# Changing a nanobody against a Streptomyces thioredoxin-like protein

The target is a thioredoxin-like fold domain-containing protein from Streptomyces.

Target sequence: MTPANTTGDEGTTLYYGDLSAPHVLQVFLEMRDRASARMAKALLDTIQKGADDGKYAVKFHFAGTMDDTVGGNGDQKALGALAAASDEGQKQFIAYLGALFDHQPFPPAEDKFSQGSVLLSVAGDVDGLRSDGFDRKISDDTYLTWAGESISTFETFGLPGTPAVWFDQENIPVTTVEGEVDTDPQKFLAAIRTS

Starting nanobody, numbered sequentially: EVQLVESGGGLVQAGGSLRLFCAASGFTVRYYEMAWLRQAPGKRREWVALIDQDGEGYYADSVKDRFTISRDNAKNTVSLQMNSLKPEDTAIYFCARLSSGGLALWGQGTQVTVSS

Structure prediction before any mutation:
């Protein structure tokens, strides 16, 4: 079963914005990754605004390496919940993505995103997202298999880590040479202006 | 090549102590969140302890006040001091690099067996 607002072979890539836009921004994240949460806190609003202005569409790709490493399935479960939010709309999807990162469990090794009750609680922060339909998709793991397929698609990119950003197939540095997340939205905007 | 190699496991009597070591190569441990995990036979892998980039340690409730995670940046190693060991602590212990600007990965593990 494929969620709304997907693209790519097999429909495994969630997108935001209009795919007819002149550029594509590809954003690579992991829901259990603290660096991904820091990038989203710093840049997600800026990324959203560019897509809303019609400058690009955003393709979101999600890794699952923490599930493999520390056990549990919180990467996969959170991605399945994002798919359910995408069925409600792109605005709901991107608001929920931000809310999940704002409430990312700590330490990251704790697998609280594997709990449907946690996913539903965070969804309560997104105006109008919770409904009998949305809640059932979380409780029934409607998109869990799809989320696994989406994580497998991420692996085909061969990335060394998350977060990462590509603008029209070119890597945009979002980390420093020490591996820290570069949190400056103006530096990010400058990097994508001259493509 | 990125590698994590655990050592220091063995057989110990209940109430005893053991210190595990994790040698990292191919990356610098201080730039990552590093963790110790464990897996007992027939159980899923569980988190034990984490040390963040600032050197602050965090612990699962089951090991709190008994285990201490530490990092030696000069040797590029992480260690786990385990005191007051219980039979329930019997498991394969894994050192892990958590995703924090790089993909998460874990080592081959070292066996800890606590006899009653």
């Amino acid at each position: 079963m494929t969620p709304a607002n997907t693209t790519g072979d097999e429909g495994t890539t969630l997108y935001y914005g209009d795919l007819s836009a002149p550029h594509v921004l590809q954003v690579f994240l992991e829901m259990r990754d603290r660096a991904s949460a820091r990038m989203a806190k710093a840049l997600l609003d800026t990324i959203q605004k560019g897509a809303d202005d019609g400058k690009y569409a955003v393709k979101f790709h999600f890794a699952g390496t923490m599930d493999d490493t520390v056990g549990g399935n919180g990467d996969q479960k959170a991605l399945g919940a994002l798919a359910a939010a995408s069925d409600e709309g792109q605005k709901q999807f991107i608001a929920y993505l931000g809310a999940l990162f704002d409430h990312q469990p700590f330490p990251p090794a704790e697998d609280k995103f594997s709990q449907g009750s946690v996913l539903l609680s965070v969804a309560g922060d997104v105006d109008g997202l919770r409904s009998d339909g949305f809640d059932r998709k979380i409780s029934d793991d409607t998109y869990l298999t799809w989320a696994g397929e989406s994580i497998s698609t991420f692996e085909t990119f061969g990335l060394p880590g998350t977060p990462a950003v590509w603008f029209d197939q070119e890597n945009i540095p979002v980390t420093t040479v020490e591996g820290e997340v570069d949190t400056d939205p103006q530096k990010f905007l400058a990097a994508i202006r001259t493509s | 090549e990125v590698q994590l190699v655990e050592s220091g496991g063995g057989l110990v009597q209940a109430g005893g102590s053991l210190r595990l070591f994790c040698a990292a190569s191919g990356f610098t441990v201080r730039y990552y969140e590093m963790a110790w995990l464990r897996q007992a036979p027939g159980k899923r892998r569980e988190w034990v302890a984490l040390i963040d980039q600032d050197g602050e340690g965090y612990y699962a409730d089951s090991v709190k006040d008994r285990f201490t995670i530490s990092r030696d940046n000069a040797k590029n190693t992480v260690s786990l001091q385990m005191n007051s060991l219980k039979p329930e602590d019997t498991a394969i212990y894994f050192c892990a690099r958590l995703s924090s600007g790089g993909l998460a990965l874990w080592g081959q593990g070292t066996q800890v067996t606590v006899s009653s």

Nothing here is measured; every structure and effect is a prediction.

## 1. E33D, S99P

Predicted affinity following E33D and S99P turns out about the same, so the starting design remains the incumbent. The shorter acid in CDR1 keeps its salt bridge to target R34 but stops packing against it. In CDR3, P99 adds contact with target T65, while binder L103 and A104 lose theirs, possibly an even trade.

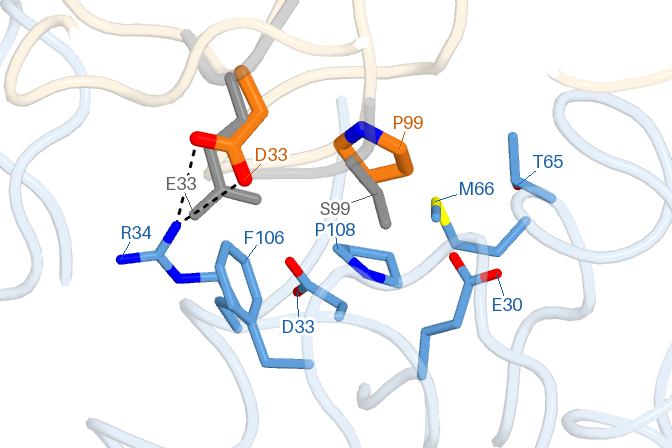
S99P and E33D, old side chains gray and new ones orange, with target R34, T65 and M66 in blue. Throughout, dashed lines are the polar contacts of just the one model drawn; some don't hold up in repeat predictions, and the text doesn't count them.

## 2. Q53R, S99V, G101T

With Q53R, S99V and G101T present, the binder's hold is predicted to loosen sharply. In the incumbent, Q53 grazes target R34, S99 rests on target D33 and M66, and G101 bonds backbone to backbone with target T162. The candidate has no reliable pose to show which change hurts.

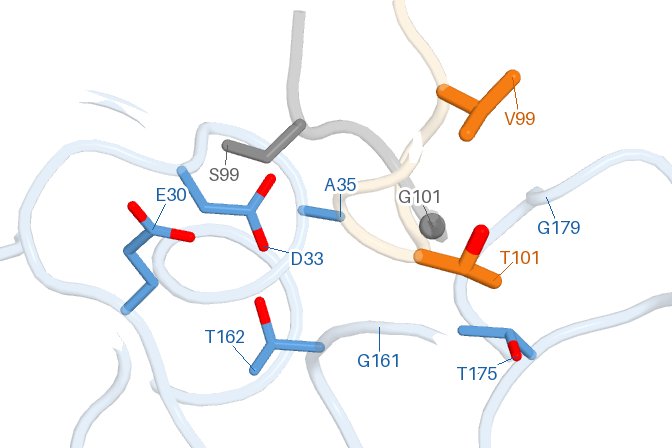
G101T and S99V with target D33, G161 and T162.

## 3. L50P, L98A, L103R

Against the incumbent, the L50P, L98A and L103R candidate loses heavily on predicted affinity and cannot be placed confidently. Alanine may give up binder L98's hydrophobic contact with target M66, and proline may distort the strand entering CDR2, but neither effect is isolated.

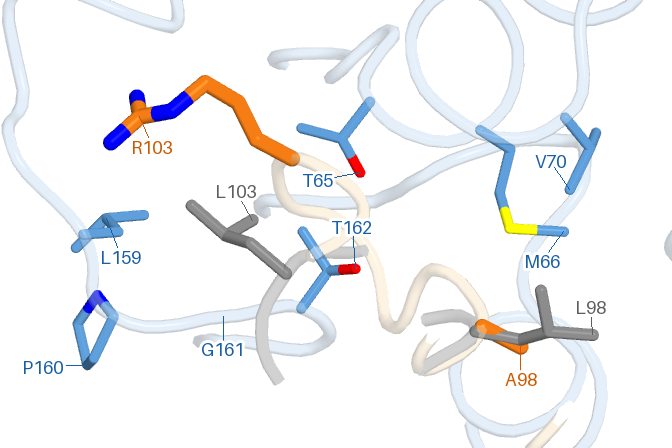
L103R and L98A laid onto the earlier pose, with target T65, M66 and P160.

## 4. S99P, S100G, G101V

Consider S99P, S100G and G101V, which together improve predicted binding and make a new incumbent. P99 lies against target T65, M66 and T69. Position 100 trades its backbone hydrogen bond to target D33 for one to target T162. V101 keeps its own T162 bond and adds packing against target T175 and G179, which glycine has no side chain to supply. The loop plausibly fits better as a whole.

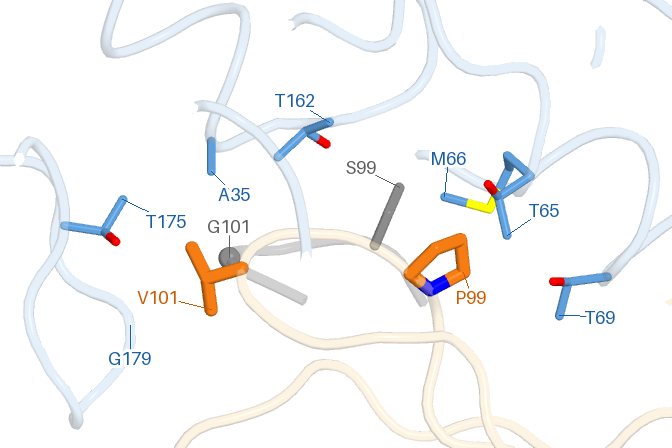
S99P and G101V with target T65, M66, T162 and T175.

## 5. Y31R, Y58F, G100S

Y31R, Y58F and G100S greatly weaken predicted binding. The affected contacts are widely spread: binder Y31 with target E178, binder Y58 with target F106 and P107, and binder G100 with target T162. Without a dependable pose, the cause stays open.

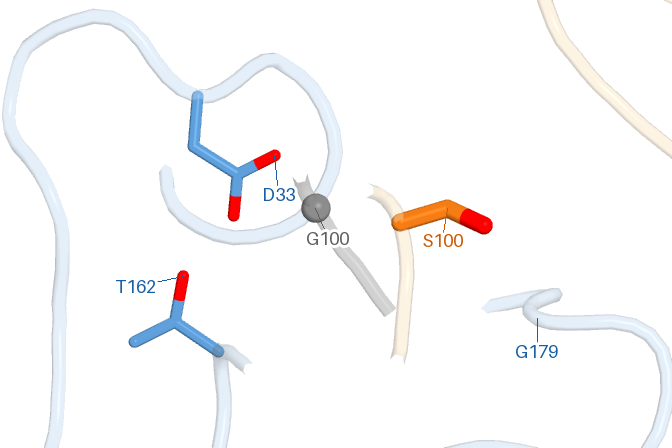
G100S with target D33, T162 and G179.

## 6. Y31F, G100E

Y31F and G100E are predicted to strongly disfavor complex formation, and no convincing pose emerges. Phenylalanine retains the ring that meets target E178. The likelier problem is glutamate, which adds bulk and charge where glycine bonds to target T162, near the target's acidic D33.

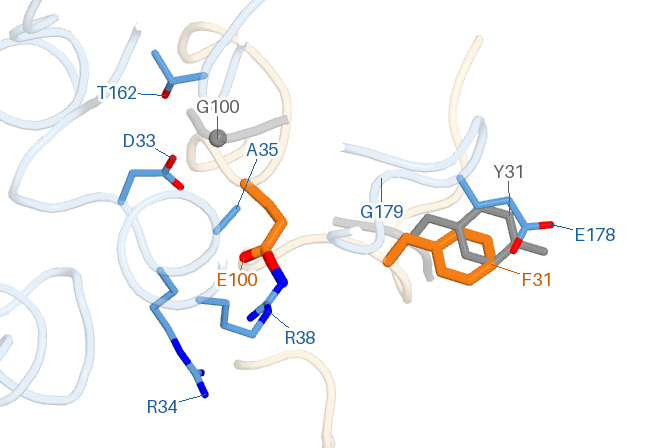
G100E and Y31F with target D33, T162 and E178.

## 7. Y31R, G100S, V101G

Computed affinity following Y31R, G100S and V101G turns out lower. R31 gains hydrogen bonds to the target backbone at E178 and G179, and S100 bonds to target R38 instead of T162. However, G101 lacks valine's packing, and binder P99 leaves target T65 and T69. The new polar contacts apparently fail to compensate.

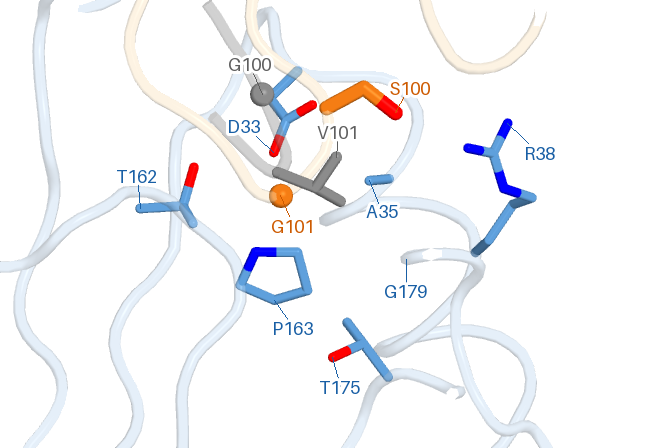
V101G and G100S with target R38, T162 and T175.

## 8. P99S, L103R, A104P

Provided P99S, L103R and A104P are present, expect a much looser hold. P104 adds contact with target T65, but S99 only brushes target D33, and R103 keeps its backbone bond to target P160 without the packing. Binder G100 and V101 lose their bonds to target T162, suggesting a displaced loop.

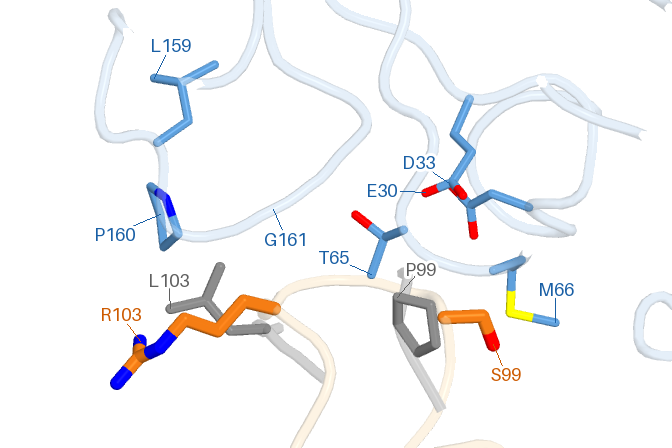
L103R and P99S with target D33, M66 and P160.

## 9. P99S, G102V, L103R

Against the incumbent, the P99S, G102V and L103R candidate loses badly on modelled affinity. Proline's packing against target T65, M66 and T69 disappears, as does leucine's against target P160, and binder V101 leaves target T175. V102, like the glycine it replaces, only skims the surface.

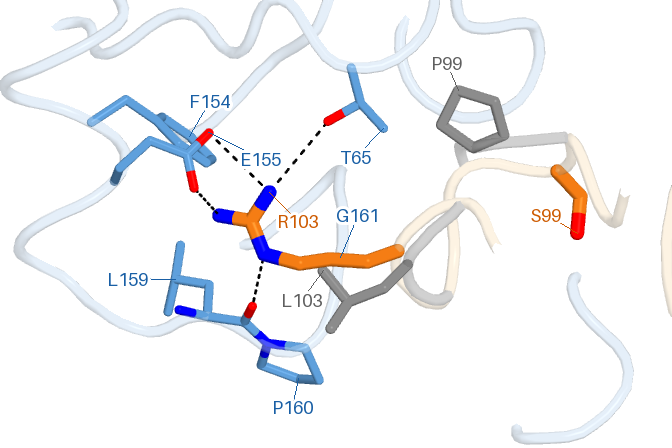
P99S and L103R, with the old binder laid onto the new pose, beside target T65, E155 and P160.

## 10. P99S, V101G, A104P

Consider P99S, V101G and A104P, which make predicted binding far worse. S99 finds hydrogen bonds to target D33 and A35, and P104 covers target T65, M66 and T69. Yet binder positions 100 and 101 lose their bonds to target T162, so covering that patch from elsewhere seems insufficient.

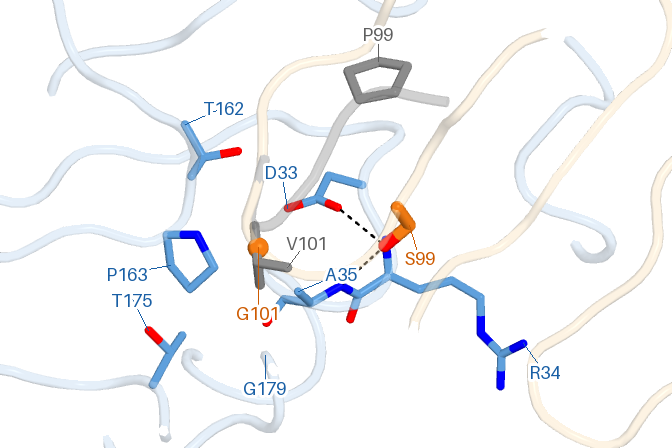
V101G and P99S with target D33, A35 and T162.

## 11. E33D, G102F

E33D and G102F have little effect on predicted binding, and the incumbent stays. Aspartate preserves the salt bridge to target R34. Despite its size, F102 only grazes target P160, G161, V177 and G179, so it probably buries little surface.

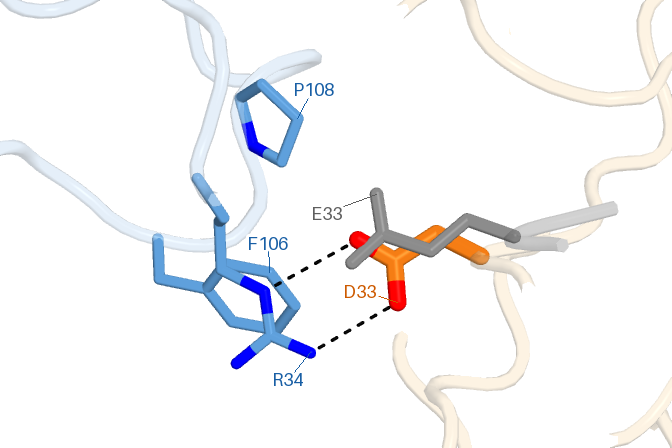
E33D with target R34, F106 and P108.

## 12. E33D, G102F, L103R

E33D, G102F and L103R are predicted to favor complex formation, and all are carried forward. Only L103R separates this from candidate 11, so arginine earns the credit in this background. Its own contacts do not explain why: it keeps the backbone bond to target P160 and loses leucine's packing. Elsewhere, binder L50 and D52 now meet target F106, hinting at a shift in seating.

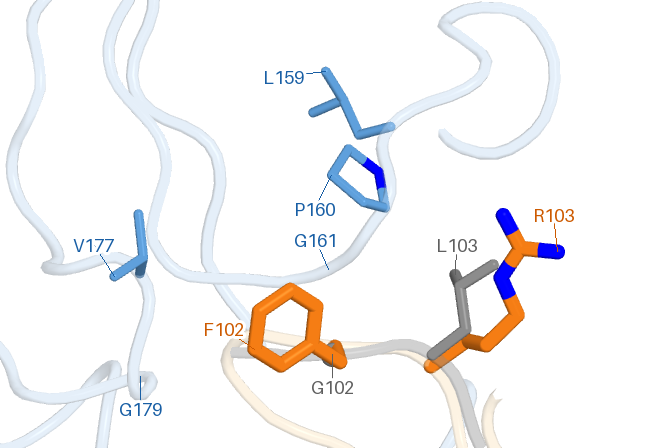
L103R and G102F with target L159, P160 and V177.

## 13. D52E, L98F, P99D

Predicted affinity following D52E, L98F and P99D turns out far lower, with no trustworthy pose. The incumbent's D52 touches target F106, while its L98 and P99 cover target T65, M66, T69 and V70. A bulky ring and a carboxylate may suit that uncharged patch poorly.

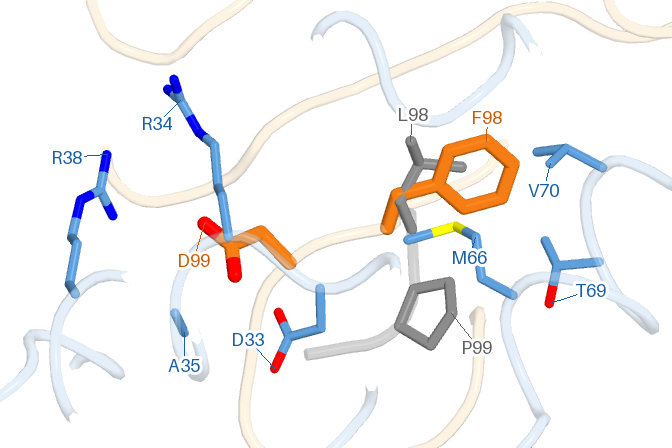
P99D and L98F laid onto the earlier pose, with target M66, T69 and V70.

## 14. L98N, G100S, V101A

With L98N, G100S and V101A present, the modelled hold loosens drastically and the pose is uncertain. Asparagine puts a polar group where leucine meets target M66 and V70, serine restricts the backbone that bonds to target T162, and alanine offers target T175 less surface. Any of these could contribute.

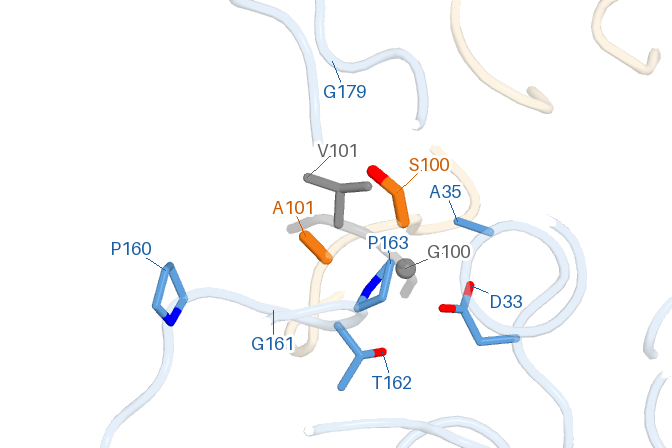
V101A and G100S with target T162, P163 and G179.

## 15. Y32F, P99S, V101F

Against the incumbent, the Y32F, P99S and V101F candidate falls far behind on predicted affinity. F101 reaches further, adding target A35, P163, E180 and V181, but S99 forfeits proline's packing and F32 loses the hydrogen bond to target E178. Broader contact at one position does not rescue the combination.

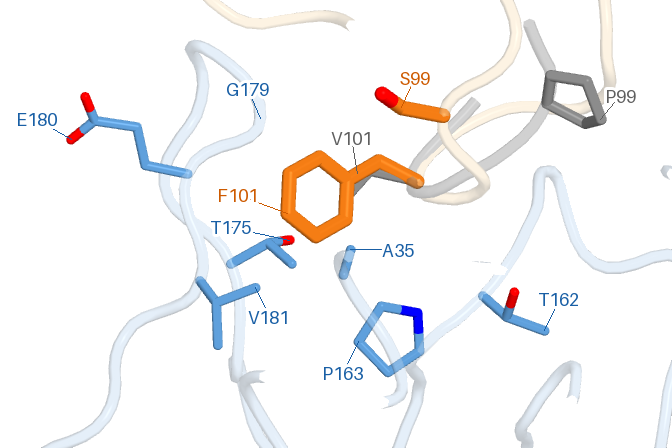
V101F and P99S with target A35, P163 and V181.

## 16. V29L, Y32F

Consider V29L and Y32F, which improve computed binding and give the next incumbent. Position 29 has no lasting target contact before or after, and F32 gives up tyrosine's bond to the backbone of target E178. The benefit may be an indirect adjustment of CDR1: binder Y31 gains packing against target E180, and binder Q53 gains a hydrogen bond to target R34.

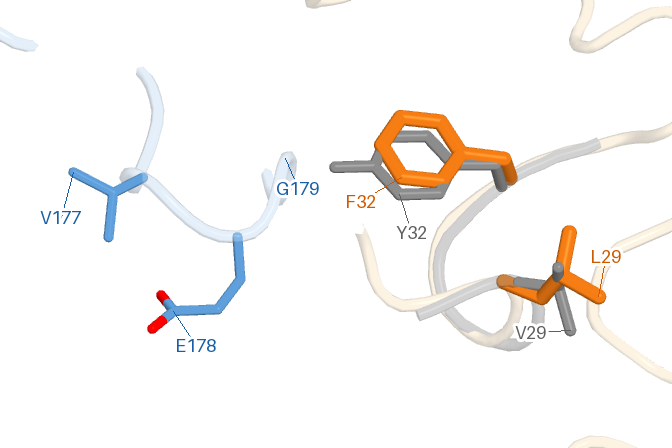
Y32F and V29L with target V177, E178 and G179.

## 17. Y31N, P99F, F102W

Y31N, P99F and F102W severely weaken predicted binding, leaving no credible pose. They remove the ring lying against target E178 and E180, replace the compact proline beside target M66, and enlarge a side chain that hardly engages the target. Lost packing and crowding are both plausible.

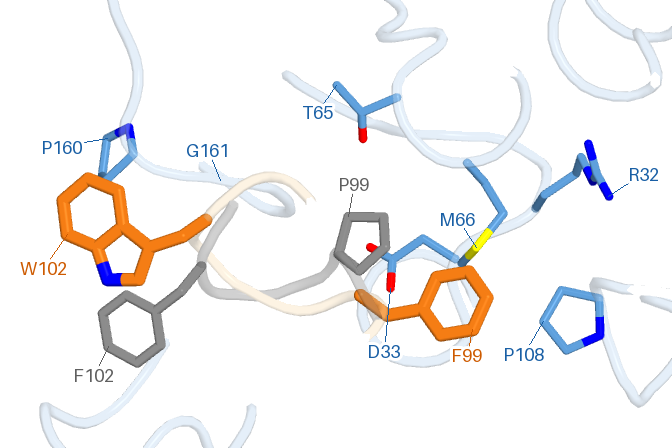
P99F and F102W laid onto the earlier pose, with target T65, M66 and P160.

## 18. L98M, P99K, R103L

L98M, P99K and R103L are expected to strongly disfavor complex formation, and the pose is unresolved. In the current incumbent, R103 forms a salt bridge with target E155 and a hydrogen bond to the backbone of target L159. Leucine's side chain can do neither, and lysine brings charge toward target M66, so the loss may have several causes.

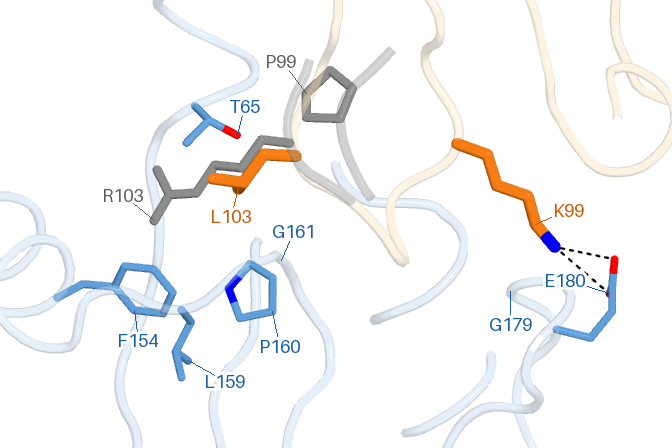
R103L and P99K with target T65, L159 and P160.

## The resulting design and what the target wants

Candidate 16 is the best overall, with a confidently modelled interface and far better predicted binding than the start. It carries V29L, Y32F, E33D, S99P, S100G, G101V, G102F and L103R.

Final sequence: EVQLVESGGGLVQAGGSLRLFCAASGFTLRYFDMAWLRQAPGKRREWVALIDQDGEGYYADSVKDRFTISRDNAKNTVSLQMNSLKPEDTAIYFCARLPGVFRALWGQGTQVTVSS

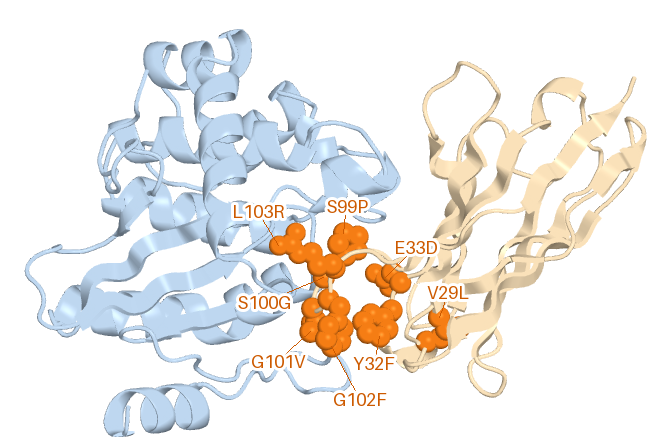
The final complex, target pale blue and binder pale orange, with side chains that differ from the start as orange spheres.

The predictions favor a CDR3 that combines compact nonpolar side chains with backbone hydrogen bonds. Binder L98 and P99 cover the patch around target M66, binder G100 and V101 pair with the backbone of target T162, and the valine reaches target T175 and G179. With that loop in place, arginine is favored at 103, where it can reach target E155.

Outside CDR3, either acid at binder position 33 pairs with target R34. Binder Y31 lies against target E178 and E180, and binder L50 and Y58 offer nonpolar surface to target F106 and P107. The hydroxyl of binder Y32 appears dispensable.

The predictions argue against replacing binder L98, putting polar or bulky residues at 99, adding a side chain at 100, or resizing V101, even when new contacts appear. Those changes all come in combinations, and introducing P99 without its new neighbors only ties, so the best-supported advice is to preserve positions 98 to 101 as a unit.